Student: An aromatic side chain on the target lies against the binder's first helix. What is it?

Tutor: A phenylalanine on a strand of the DUF2691 domain-containing protein from Carnobacterium, flanked by loops bearing prolines and aspartates. The structures and binding effects here are all computed judgements of a modelled interface, not measurements.

Student: The target sequence is MNGLIIDDNDRDYTSLKNVFDAIENEQENYNWLITAIEYAPVNPKIKLYEKPYTWITGEDLTKLANTDDGFWIWGVFSGFAKNITKEDVLKSPLPFADGYTGFWNADLTIQHPLASIELVEWDGGLFLAITENQVILNRLKEAFPASQDLKKYNLEP

The starting design, an 89-residue helical minibinder, is MEESKFAEFIEILRQFFKILRKKFKRFRKKAKKNNDDSGDLEKFIKEKRKERKVIREEIREFYKTGSPRSFDKFLKSFIKSLKAMKRFQ

With that design as the reference, what does Phe17Val+Tyr63His do?

Tutor: It is predicted to be very harmful. Binder Phe17, in helix 1, covers that phenylalanine, Phe71, along with target Ile73, Asp123 and Gly124. Binder Tyr63, in helix 2, rests on target Ala40, Pro41 and Pro44 and hydrogen-bonds to the Pro41 backbone. Smaller side chains may underfill both sites, though the mutant has no reliable pose to inspect.

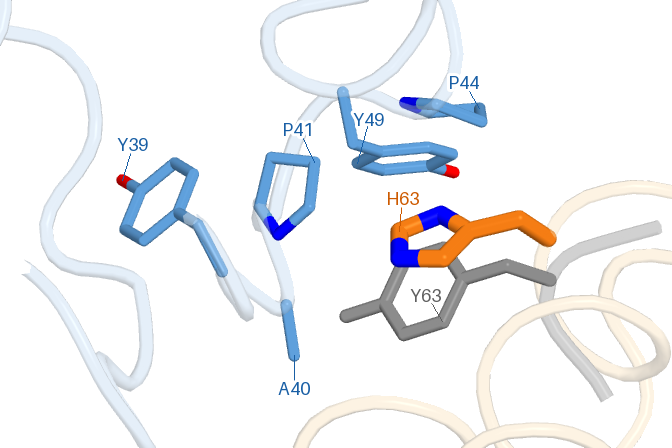
Tyr63His near target Ala40, Pro41 and Pro44, with the old side chain gray, the new one orange and target residues blue. Throughout, dashed lines are the polar contacts of just the one model drawn; the text follows the consensus of the predictions, so the two can differ.

Student: What about Arg14Lys+Met85Leu?

Tutor: Predicted affinity increases, and this becomes the reference. Lys14 gives up arginine's hydrogen bond to the backbone of target Asp69, stays against Phe71 and adds target Tyr13. Its hydrocarbon stem may suit those rings. Binder Arg28 also reaches target Tyr153. Position 85, in helix 3, makes no lasting contact either way, but its contribution can't be separated.

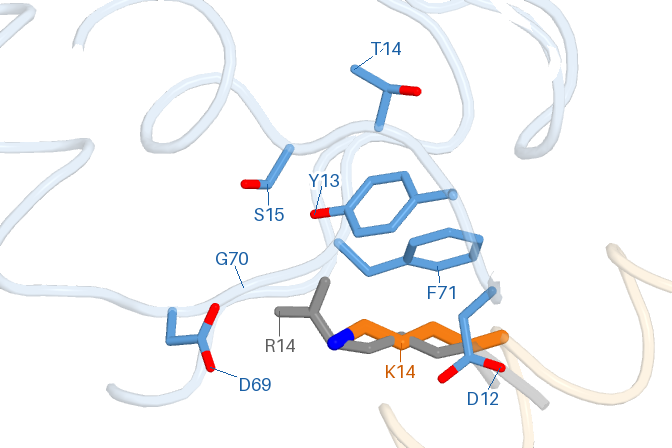
Arg14Lys beside target Tyr13, Asp69 and Phe71.

Student: And Phe6Tyr+Arg56Lys?

Tutor: Predicted affinity decreases sharply, and the mutant cannot be placed with confidence. In the reference, Phe6 leans on target Pro44 and Arg56 forms a salt bridge with target Glu38. An added hydroxyl or a shorter cation could disturb these, but the contacts don't explain so large a loss.

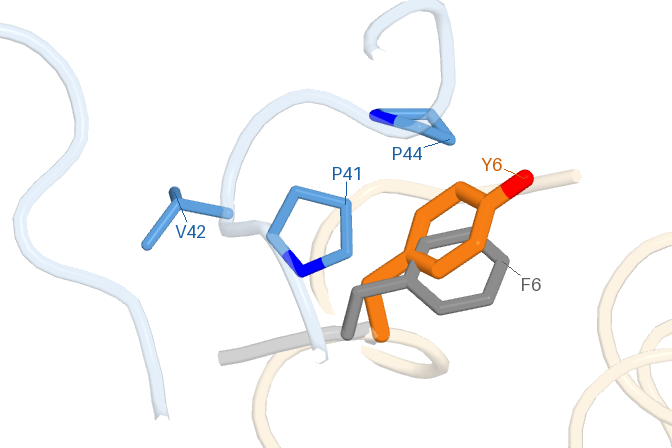
Phe6Tyr beside target Pro41, Val42 and Pro44.

Student: How does Phe17Arg+Arg21Ile fare?

Tutor: It is predicted to be severely harmful, leaving no dependable pose. Binder Arg21 lies along target Gly125 and Leu126, pairs with Asp7 and hydrogen-bonds to the Arg11 and Asp12 backbone. Isoleucine cannot make those polar links, while Arg17 would bring charge to a largely nonpolar patch.

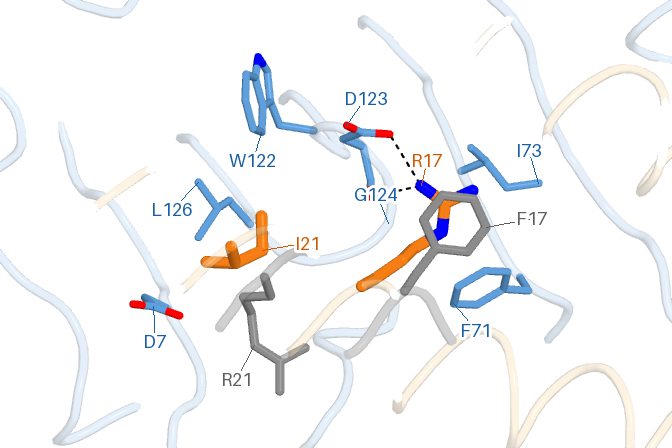
Arg21Ile and Phe17Arg among target Asp7, Phe71, Ile73 and Leu126.

Student: What happens with Arg21Leu+Tyr63Phe?

Tutor: Predicted affinity decreases greatly. Leu21 still touches target Gly125 and Leu126 but loses the salt bridge and backbone bonds. Phe63 keeps only target Ala40, and binder Glu3 and Phe6 leave the loop from Val42 to Pro44. Nonpolar contact alone seems insufficient at one or both positions.

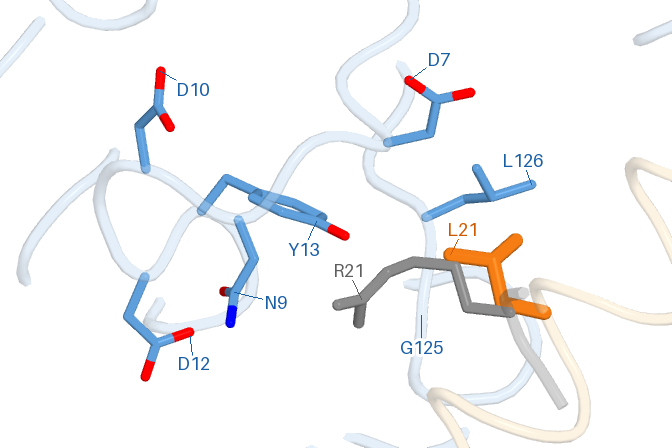
Arg21Leu near target Asp7, Asp12, Gly125 and Leu126.

Student: And Leu13Ile+Tyr63Phe?

Tutor: This pair is predicted to be very harmful, and its placement is uncertain. Binder Leu13 meets target Phe71, where isoleucine's earlier branch might fit differently. Phe63 lacks the hydroxyl that presumably bonds to the backbone of target Pro41.

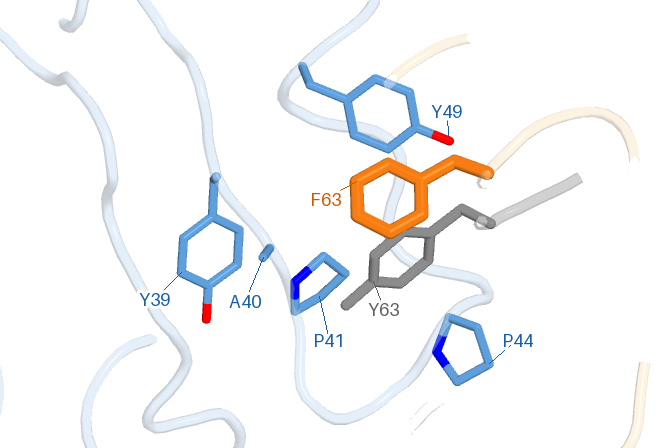
Tyr63Phe against target Ala40, Pro41 and Pro44.

Student: What of Arg21Phe+Arg56Asn?

Tutor: Predicted affinity decreases steeply, with no trustworthy pose. Neither replacement can keep the reference's salt bridges, from Arg21 to target Asp7 and from Arg56 to target Glu38. Removing positive charge opposite this acidic surface is a plausible cause.

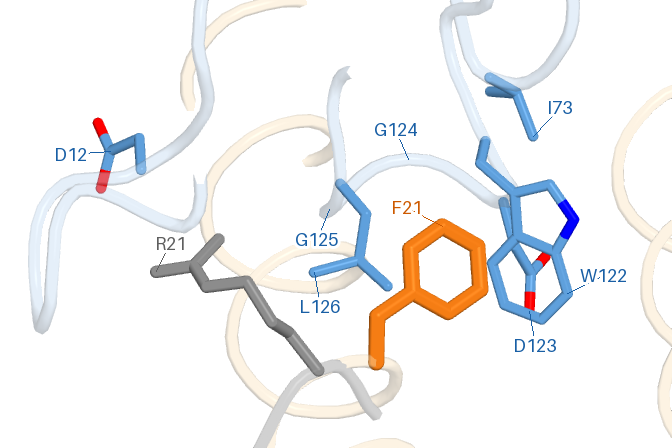
Arg21Phe laid onto the reference's pose, near target Asp12, Gly125 and Leu126.

Student: How about Glu2Arg+Tyr63Phe?

Tutor: It is predicted to be strongly harmful, and no clear binding mode emerges. Binder Glu2, which touches target Pro44, has its charge reversed. Tyr63Phe has fared badly with three different partners, which casts suspicion on the missing hydroxyl without isolating it.

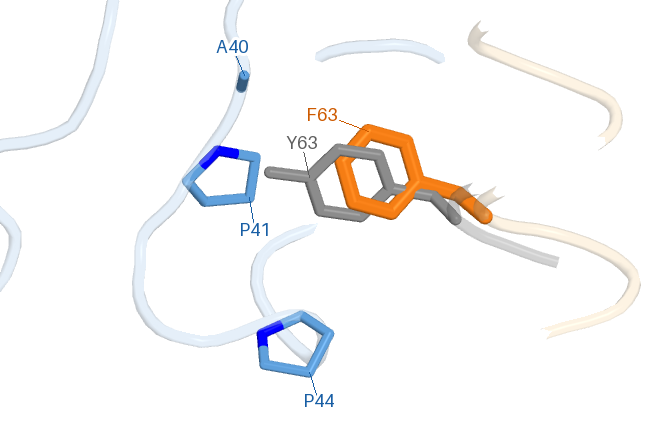
Tyr63Phe next to target Ala40, Pro41 and Pro44.

Student: What does Leu13Phe+Phe24Asn do?

Tutor: Predicted affinity decreases by a wide margin. Phe13 still meets target Phe71. Binder Phe24 sits against target Trp122 and Leu126, whereas Asn24 trades Leu126 for Asp123. Binder Arg21 also loses its bonds to Asp7 and Asp12, and Lys14 swaps target Tyr13 for Asp12. A small amide probably covers the hydrophobic patch poorly, though the bulkier Phe13 may also shift the helix.

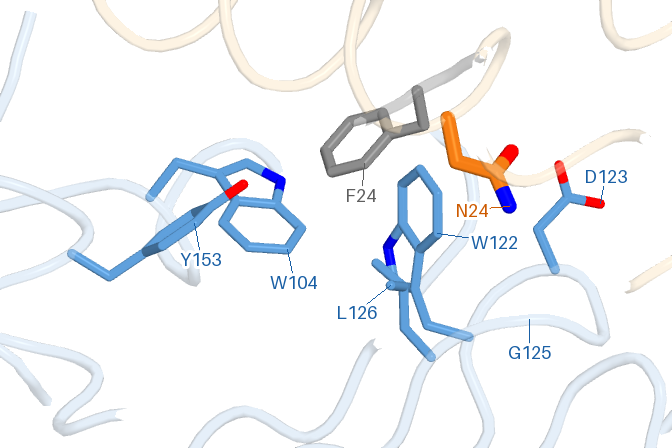
Phe24Asn near target Trp104, Trp122, Asp123 and Leu126.

Student: And Ile45Leu+Arg52Asn?

Tutor: These helix 2 mutations are predicted to be helpful, and the reference takes both. Ile45 has no consistent target contact, but Leu45 reaches target Thr101 and Trp122, perhaps because it branches farther from the backbone. Asn52 exchanges arginine's salt bridge with target Asp123 for a hydrogen bond to Asp98. Binder Arg60 replaces Arg56 in pairing with target Glu38, and Arg28 leaves Tyr153.

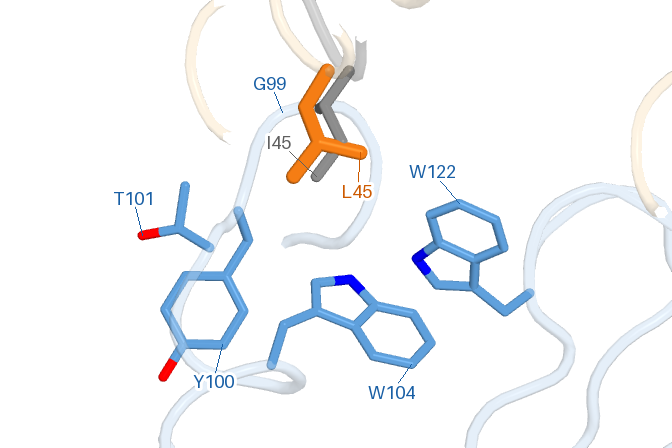
Ile45Leu beside target Thr101, Trp104 and Trp122.

Student: What about Leu45Thr+Tyr63Leu?

Tutor: A large decrease in affinity is predicted. The shorter Thr45 loses target Thr101 and Trp122. Leu63 touches target Ala40, Pro41 and Tyr49, but gives up Pro44 and the backbone hydrogen bond. Binder Ile10 also leaves Phe71, suggesting a looser fit.

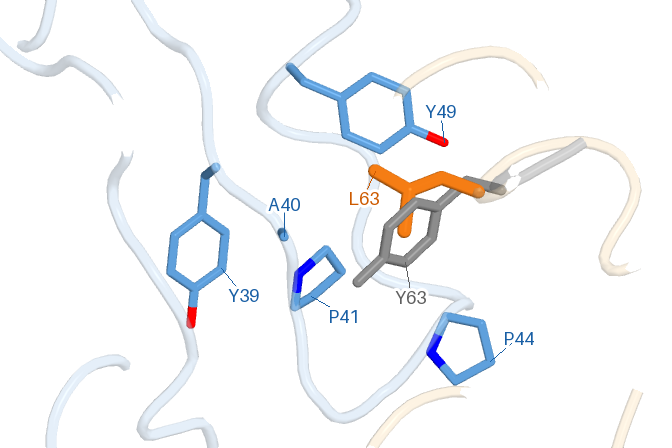
Tyr63Leu among target Ala40, Pro41, Pro44 and Tyr49.

Student: How does Leu13Phe+Arg60Glu turn out?

Tutor: It is predicted to be highly harmful and yields no credible pose. Binder Arg60 pairs with target Glu38 and lies against target Tyr49, so glutamate would probably replace attraction with repulsion. Phe13, facing Phe71, may share the blame.

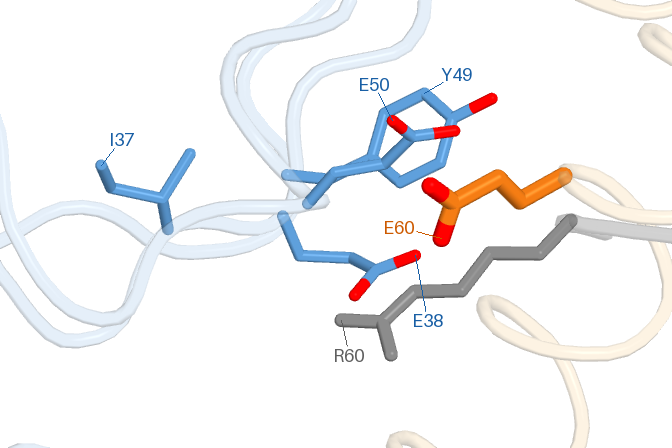
Arg60Glu laid onto the reference's pose, near target Glu38 and Tyr49.

Student: And Phe17Lys+Phe24Leu?

Tutor: Predicted affinity decreases drastically. Lys17 gains a salt bridge to target Asp123 but loses Ile73. Leu24 keeps only Trp122, where Phe24 also touches target Trp104 and Leu126. Binder Leu41 and Leu45 lose Trp104 and Thr101, respectively. The new charge pair apparently cannot repay the lost hydrophobic cover.

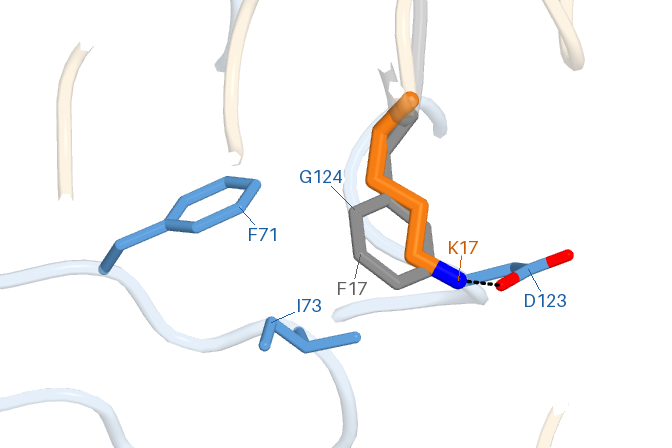
Phe17Lys near target Phe71, Ile73, Asp123 and Gly124.

Student: What happens with Lys25Arg+Ser38Gln?

Tutor: This mutant is predicted to be helpful and becomes the reference. Arg25 keeps lysine's salt bridge to target Asp7, though not its hydrogen bond to Asn9. Binder Ser38, in helix 2, makes no regular contact, while the longer Gln38 hydrogen-bonds to the backbone of target Trp104. Binder Arg56 also regains target Glu38. Any of these could contribute.

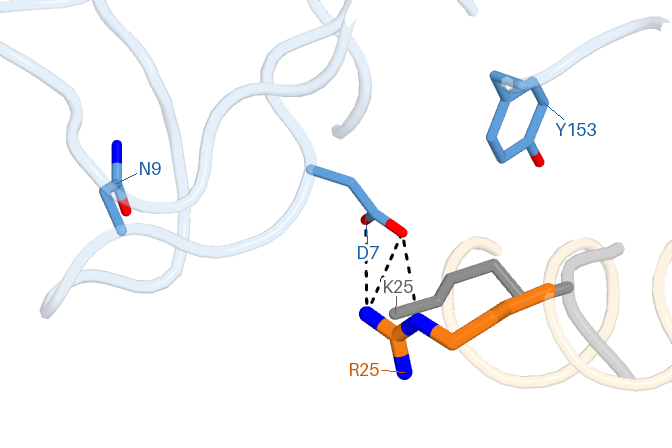
Lys25Arg beside target Asp7, Asn9 and Tyr153.

Student: And Arg21Lys+Arg49Gln?

Tutor: Predicted affinity decreases, less severely than in the other losses. Lys21 preserves the salt bridge to target Asp7, while its backbone bond moves from Asp12 to Asp8. Binder Gln49 still hydrogen-bonds to target Asp98 but lacks arginine's charge, and binder Asn52 loses Asp98. Keeping a cation at 21 may limit the damage.

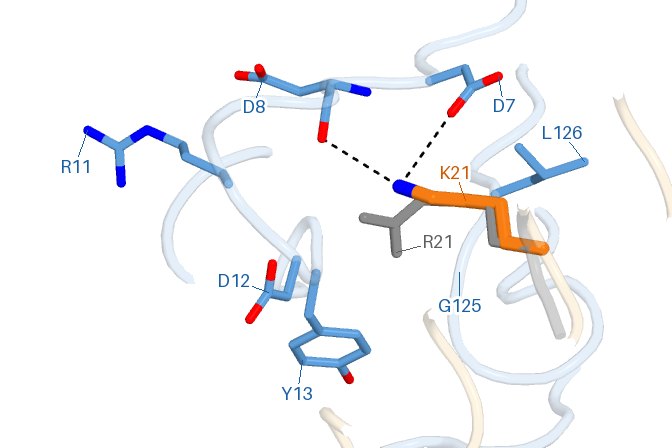
Arg21Lys among target Asp7, Asp8, Asp12 and Leu126.

Student: Which design is best overall?

Tutor: The one with Arg14Lys+Met85Leu, Ile45Leu+Arg52Asn and Lys25Arg+Ser38Gln. It has a confidently modelled interface and is predicted to bind far better than the start. Its sequence is MEESKFAEFIEILKQFFKILRKKFRRFRKKAKKNNDDQGDLEKFLKEKRKENKVIREEIREFYKTGSPRSFDKFLKSFIKSLKALKRFQ

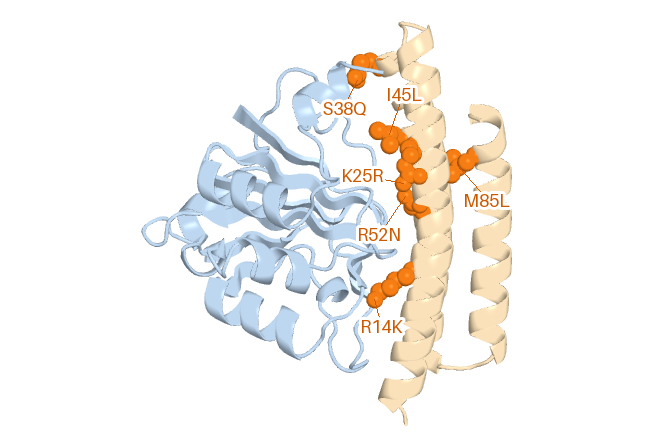
The final complex, with the target pale blue, the binder pale orange and side chains that differ from the start as orange spheres.

Student: What does this target want from a binder?

Tutor: Mutations come in pairs, so single-position lessons are inferences. The predictions favor hydrophobic cover: binder Ile10, Leu13 and Phe17 around target Phe71, Phe24 and Leu45 against target Trp122, and Phe6 on Pro44. At 63 they favor tyrosine, offering both a ring for the target's prolines and a donor for its backbone.

Around these, they favor arginines at 21 and 25 for target Asp7, at 49 for Asp98, and at 56 and 60 for Glu38. Binder Lys14, Gln38 and Asn52 all belong to helpful pairs. They argue against shrinking or charging Phe17, shrinking Phe24, removing Tyr63's hydroxyl, making position 21 nonpolar, or putting an acid opposite target Glu38.